Designing a nanobody against the Tn916 excisionase

The starting design is a nanobody (VHH) of 125 residues, modelled against the excisionase of transposon Tn916, from Eubacteriales. The structures and binding effects described here may be plausible, but all are computed and none is measured.

Target sequence: MNHTEKTVPVWKKYSLNVSEAAEYYGIGEKRLRQIAGENEGADFILEVGSHIRFKRKLFEDYLDTASTV

Starting nanobody: QVQLVESGGGSVQAGGSLRLSCAASGSTFNIILMGWFRQAPGKEREGVAALFTDDGATYYADSVKGRFTVSLDNAKNTVYLQMNSLKPEDTALYYCAALEPDGSGKASEGQYSYWGQGTQVTVSA

Here is the predicted structure of the unmutated complex.
Amino acid sequence: MNHTEKTVPVWKKYSLNVSEAAEYYGIGEKRLRQIAGENEGADFILEVGSHIRFKRKLFEDYLDTASTV
Amino acid sequence: QVQLVESGGGSVQAGGSLRLSCAASGSTFNIILMGWFRQAPGKEREGVAALFTDDGATYYADSVKGRFTVSLDNAKNTVYLQMNSLKPEDTALYYCAALEPDGSGKASEGQYSYWGQGTQVTVSA
């Protein structure tokens, strides 16, 4: 179980933590946190307690329409 | 549709342990997050623990870290909450919740799509 969970590729996950998102999108962690703060309540943000994750497909849509990141 | 049924609640003395179960049934294929919440009388419901079903990542509220453990049995579609070193302040109605990505309409605080009816945990001093 733990092995399977640790080996899930980021491109198959529903949501990515900040480190995973940085790797997947090529956007620095500081910038990703800024984007989350600038977009409170956005559909691409998943909050679990004090942690955030980016909903992979929805954040791709956000990035596709953004002029700058 | 998904149905969640909690069990395992009860009364224990401070320092004791309980294990809660949340059995999920129905169309569970799209569940990506399972969470445990609790609500004490006169208080707001609060998140206790969560587990992402796709990668197994876990989260805990600061008040329960080191004492509570969330785990998943995929074969039984059941999530557990092992509660150790229980304190009177852990007394609450404990709820299981599940998030389905395309289960829209339940935004804010309840990004979760489905909720169980709850199981009571009472910890006496």
């Amino acid at each position: 179980m733990n092995h399977t969970e640790k080996t899930v590729p980021v491109w198959k996950k529903y949501s990515l933590n900040v480190s995973e998102a940085a790797e997947y999108y090529g956007i620095g962690e500081k910038r990703l946190r800024q984007i989350a703060g600038e977009n409170e309540g956005a559909d691409f943000i998943l909050e679990v307690g004090s942690h955030i994750r980016f909903k992979r497909k929805l954040f791709e849509d956000y990035l596709d329409t953004a002029s700058t990141v | 549709q998904v149905q969640l049924v909690e069990s395992g609640g009860g009364s224990v003395q401070a320092g004791g342990s309980l294990r809660l179960s949340c059995a999920a049934s129905g169309s569970t294929f799209n569940i990506i997050l399972m969470g445990w919440f609790r609500q004490a009388p006169g208080k707001e419901r609060e998140g206790v623990a969560a587990l992402f079903t796709d990668d197994g990542a876990t989260y805990y509220a600061d008040s329960v870290k080191g004492r509570f453990t969330v785990s998943l049995d995929n074969a039984k579609n059941t999530v557990y909450l092992q509660m150790n070193s229980l304190k009177p302040e852990d007394t609450a109605l404990y709820y299981c919740a599940a998030l389905e990505p395309d289960g829209s309409g339940k935004a804010s605080e309840g990004q979760y799509s489905y909720w169980g009816q709850g199981t009571q945990v009472t910890v006496s001093a």

Residues are numbered sequentially along each chain, not by an antibody scheme. All three binding loops touch the target. Binder I32 in CDR1 and P101 in CDR3 lie against target Y14. In CDR2, F52 rests on target L46, V48 and R53, Y59 covers target V48 and H51, and D54 hydrogen-bonds to the backbone of target Y14. Binder D55 forms salt bridges with target K13 and R53, although it sits near the like charge of target E20. In CDR3, L99 meets target L46 and Q111 hydrogen-bonds to the backbone of target E47.

Every substitution is in the binder. Each variant is built on, and compared with, the best design so far, called the baseline.

1. Probably, I32L, L33A, P101V and D102P together leave the binder holding the target less tightly. In the baseline, binder I32 and P101 flank target Y14, L33 grazes target V48, and D102 has no lasting partner. The variant cannot be placed reliably, so its contacts are unknown. Reshaping both neighbours of the target's ring may disturb the fit, but no single substitution can be blamed.

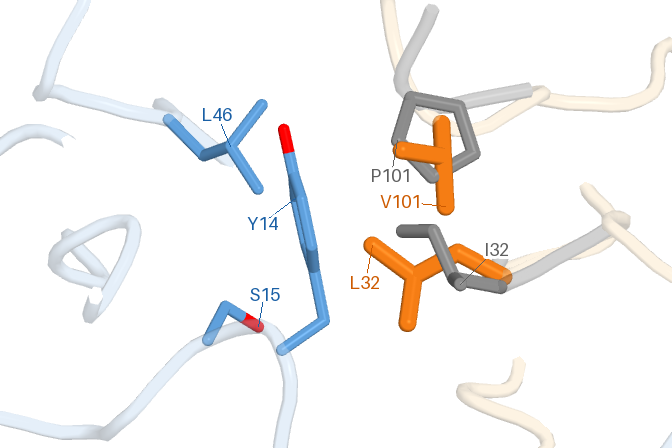
I32L and P101V near target Y14, S15 and L46, with old side chains in gray, new ones in orange and target residues in blue. The close-ups each come from a single predicted structure, whose polar contacts are dashed; a bond that most other predictions lack is treated as absent in the text.

2. Scoring I32Y, G56H and Y59M suggests poorer binding to the target. Binder I32 is enlarged beside target Y14, G56 gains a side chain where it only brushed target E5, and Y59 loses the ring that covered target V48 and H51. No dependable pose emerges. Crowding and lost aromatic packing are both possible causes.

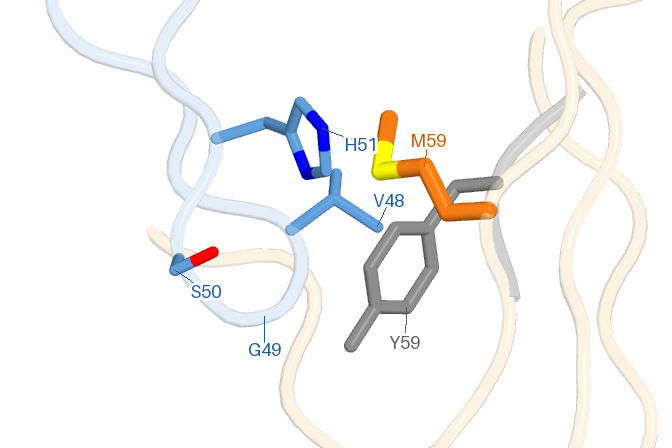
Y59M beside target V48, G49, S50 and H51.

3. For I31V, F52V and G105S, the prediction is a gain in affinity. Binder V52 keeps only target R53 of the three partners F52 had, while position 31 stays out of contact. The pose shifts, with S105 now resting on target D43 and binder L33 settling against target V48. A smaller residue at 52 may let the surfaces meet differently, though it is not tested alone. This variant becomes the baseline.

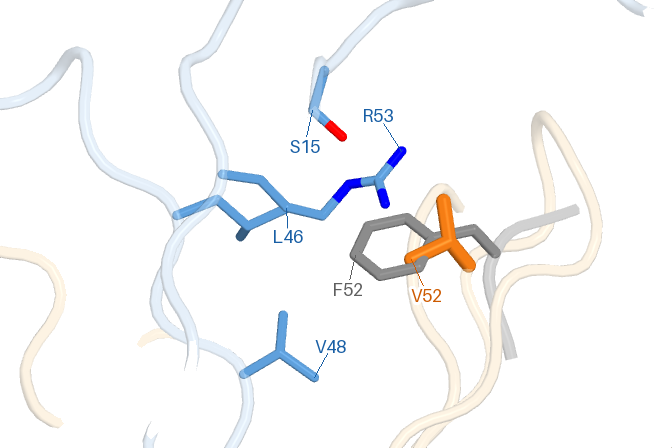
F52V among target S15, L46, V48 and R53.

4. With I32Y, Y59I, S104A and K106R, the binder probably holds the target far less tightly. Binder S104 and K106 only skim target D43 and G41 in the baseline, whereas I32 meets target Y14 and Y59 lies across target V48, H51 and R53, hydrogen-bonding to the last. Isoleucine offers neither the ring nor the hydroxyl. That loss and the bulk at 32 are the likelier causes, but there is no trustworthy pose to check.

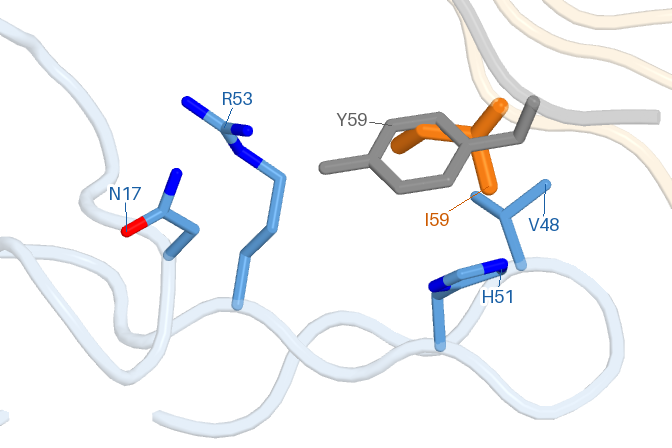
Y59I beside target N17, V48, H51 and R53.

5. Modelling I32L, V52E, D55G and Y59F suggests much poorer binding. Glutamate at 52 could in principle pair with target R53, which V52 touches. However, glycine at 55 cannot make the salt bridges to target K13 and R53, phenylalanine at 59 lacks the hydroxyl for a hydrogen bond, and the contact with target Y14 is reshaped at 32. The model finds no convincing placement, and these effects cannot be separated.

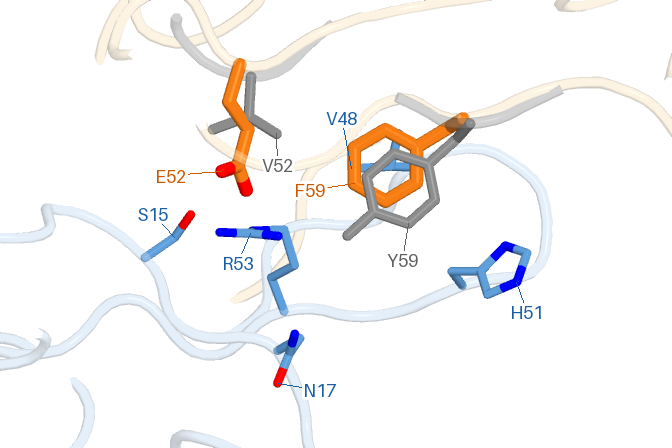
Y59F and V52E, laid onto the earlier pose, near target S15, N17, V48, H51 and R53.

6. The forecast for I32L, V52F and S105Y is a large loss of affinity. Phenylalanine returns beside target R53, and tyrosine replaces the small serine next to target D43, so the added bulk may not suit the shifted pose. The variant's own pose is unresolved. Every variant so far with leucine or tyrosine at binder position 32 shares that problem, hinting that the site beside target Y14 is sensitive to shape.

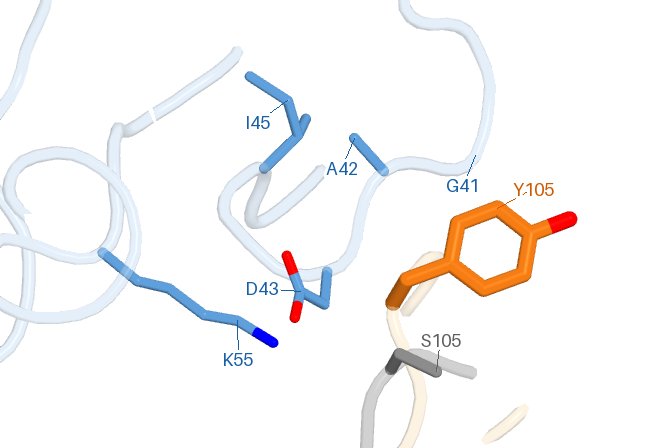
S105Y, laid onto the earlier pose, near target G41, A42, D43, I45 and K55.

7. S105G alone probably leaves the binder holding the target about as tightly. The serine's contact with target D43 gives way to glancing contacts with target A42, D43, I45, L46 and K55. The side chain seems to add little here, which points to F52V or I31V as the source of the predicted gain in variant 3. The baseline keeps S105.

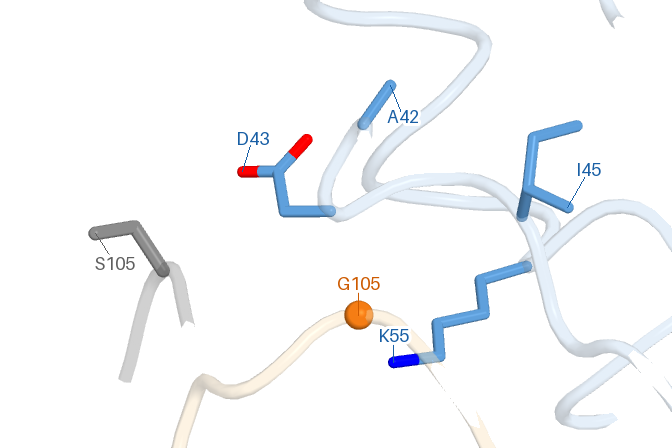
S105G near target A42, D43, I45 and K55, with the old binder laid onto the new pose.

8. Scoring I32V, L99Y, P101K and D102G suggests better binding. Binder V32 and K101 both stay against target Y14. Where L99 had come to merely graze target L46, Y99 packs against it and hydrogen-bonds to target K55, a double role suited to a ring with a polar tip. The pose shifts, and the backbones of binder G102 and G103 form hydrogen bonds to target Y14 and K55, respectively. Glycine's flexibility may help the loop reach them. The credit is shared, and all four substitutions enter the baseline.

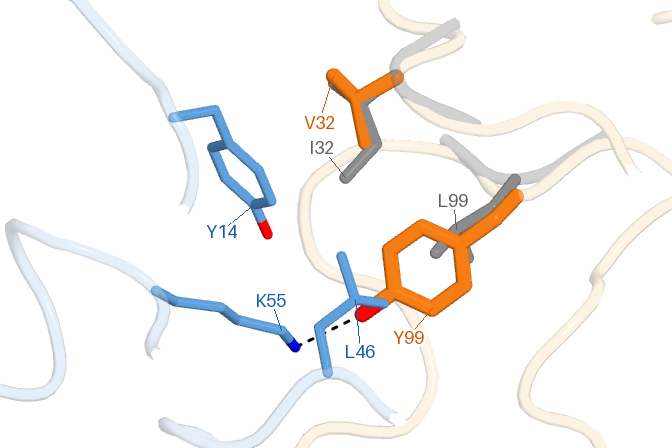
I32V and L99Y with target Y14, L46 and K55.

9. For Y99S, G102K, K106R and Q111L, a large drop in affinity is predicted. Binder K106 and Q111 have no persistent contacts in this baseline, so suspicion falls on the other two sites. Serine is probably too short to reach target L46 and K55, and lysine may restrict the backbone that bonds to target Y14. The pose is too uncertain to confirm either idea.

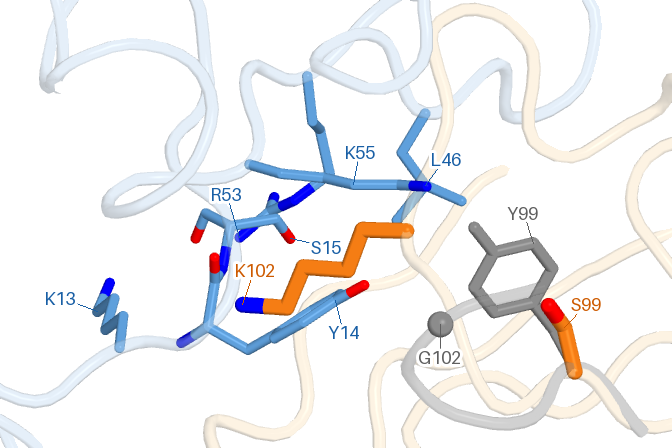
G102K and Y99S, laid onto the earlier pose, near target K13, Y14, S15, L46, R53 and K55.

10. Probably, E109K leaves the binder gripping the target more tightly. Neither glutamate nor lysine makes a lasting contact from this position, so the effect appears indirect. The pose shifts, binder K106 gains a salt bridge with target E47, and binder S108 hydrogen-bonds to E47, including backbone to backbone. Reversing the charge may ease the loop's approach to this acidic strand residue. E109K is carried forward.

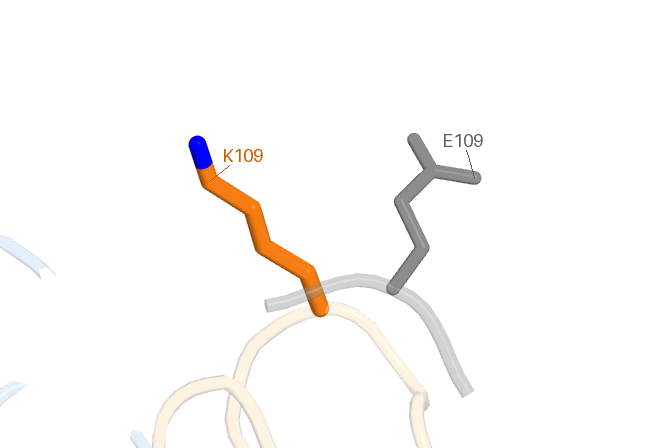
E109K, with the old binder laid onto the new pose and no target residue close enough to be drawn.

11. Modelling D55A, A57G and Y99D points to far weaker binding. Binder A57 only brushes target R53, but alanine at 55 removes the charge that paired with target K13 and R53. Aspartate at 99 might attract target K55, yet it is a poor partner for the hydrophobic target L46. Two anchors are probably lost together, although no reliable pose is available.

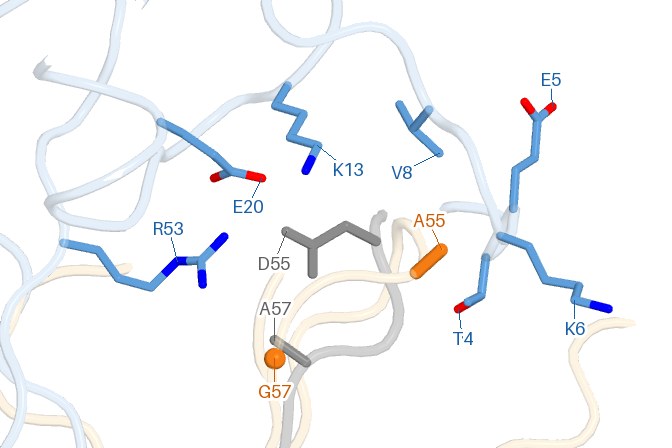
D55A and A57G, laid onto the earlier pose, near target residues including V8, K13, E20 and R53.

12. The forecast for L33A, G103W and K106S is a steep loss of affinity. All three binder positions lose their partners: 33 leaves target V48, 103 loses its backbone bond to target K55, and 106 loses its salt bridge with target E47. The backbone bonds from binder G102 to target Y14, and from S105 and S108 to target E47, also disappear. New contacts of binder V52 with target V48 and D54 with target K13 apparently cannot make up for a loosened CDR3.

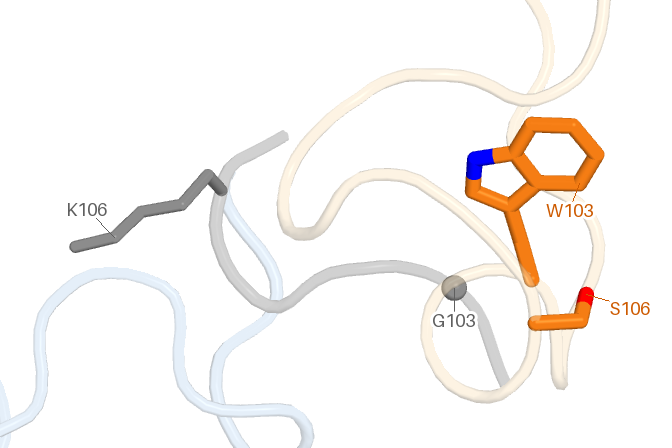
K106S and G103W, with the old binder laid onto the new pose and no target residue close enough to be drawn.

13. T28I, L33A and T53Q probably leave the binder holding the target much less tightly. Positions 28 and 53 make no stable contact before or after, while A33 no longer reaches target V48. The pose shifts and binder V52 takes up V48, but S108 leaves target V48 and G49, and K106 loses its salt bridge with target E47. The shortened side chain at 33 is the clearest suspect, though indirect effects of the other two remain possible.

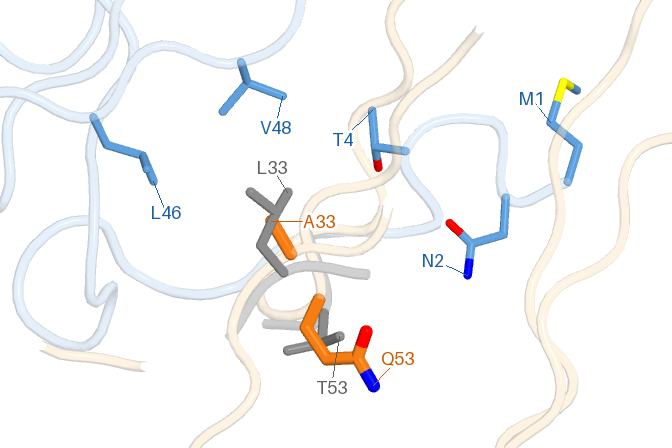
L33A and T53Q with target M1, N2, T4, L46 and V48.

14. Scoring G102P alone suggests much poorer binding. The backbone hydrogen bond to target Y14 vanishes, along with the bonds from binder G103 to target K55 and from S105 and K106 to target E47. Proline has no backbone NH and tightly restricts the chain, so it probably denies CDR3 the shape that makes these contacts together.

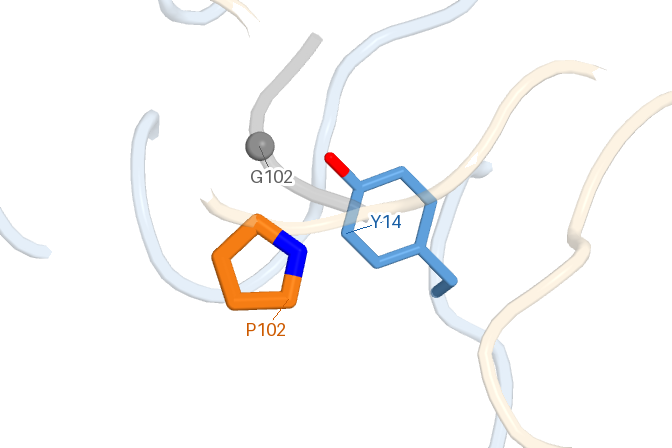
G102P beside target Y14.

15. For V32T, D55Q, G103V and S105H, the prediction is a sharp fall in affinity. The binder adopts a different pose, in which T32 hardly meets target Y14. Binder Q55 trades two salt bridges for hydrogen bonds to the backbone of target K12 and Y14. V103 loses target K55, and H105 only skims target D43, whereas S105 lay against target G41 and I45 and bonded to the backbone of E47. Lost charge and a bulkier loop may both contribute.

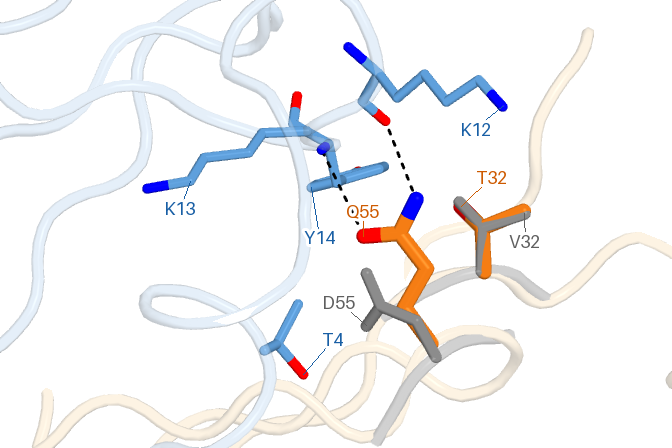
D55Q and V32T near target T4, K12, K13 and Y14, with the old binder laid onto the new pose.

16. Y99S alone probably leaves the binder holding the target far less tightly. Serine keeps a hydroxyl but reaches neither target L46 nor K55. Binder S105, K106 and S108 also lose bonds to target E47, and a new hydrogen bond from binder N74 to the backbone of target N2 does not offset this. The tyrosine thus appears to brace the wider loop, and its removal could be enough to explain variant 9.

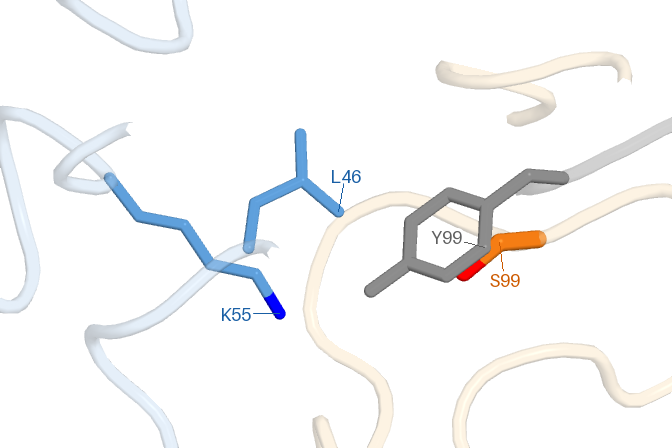
Y99S beside target L46 and K55.

The best design overall is variant 10, which carries I31V, I32V, F52V, L99Y, P101K, D102G, G105S and E109K. It is predicted to bind far better than the starting design, and its interface is modelled with confidence.

Final nanobody: QVQLVESGGGSVQAGGSLRLSCAASGSTFNVVLMGWFRQAPGKEREGVAALVTDDGATYYADSVKGRFTVSLDNAKNTVYLQMNSLKPEDTALYYCAAYEKGGSSKASKGQYSYWGQGTQVTVSA

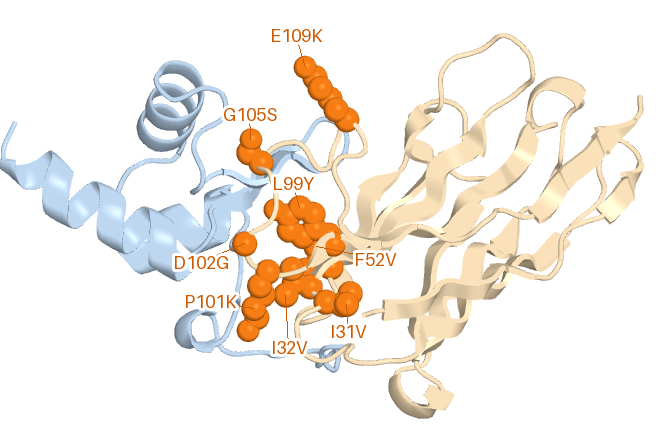
The whole final complex, with the target in pale blue, the binder in pale orange and side chains that differ from the start as orange spheres.

The predictions favor a binder whose CDR3 runs along the target strand at I45 to V48 while also holding target Y14 and K55. The clearest preferences, each tested by a single substitution, are tyrosine over serine at binder 99 to span target L46 and K55, glycine over proline at 102 to bond to target Y14, and lysine over glutamate at 109. Binder S105, A107 and S108 pair with the backbone of target E47, and a positive side chain at 106 meets its charge.

On weaker evidence from combined substitutions, the predictions favor compact valines at binder 32 and 52, against target Y14 and R53, and leucine at 33 against target V48. They also favor keeping aspartate at 55 for target K13 and R53, and tyrosine at 59 across target V48, H51 and R53. Binder D54 and K101 complete the hold on target Y14. The changes to avoid, by these predictions, are leucine or tyrosine at 32, short side chains at 33 or 99, loss of the charge at 55, and stiff or bulky residues at 102, 103 and 105.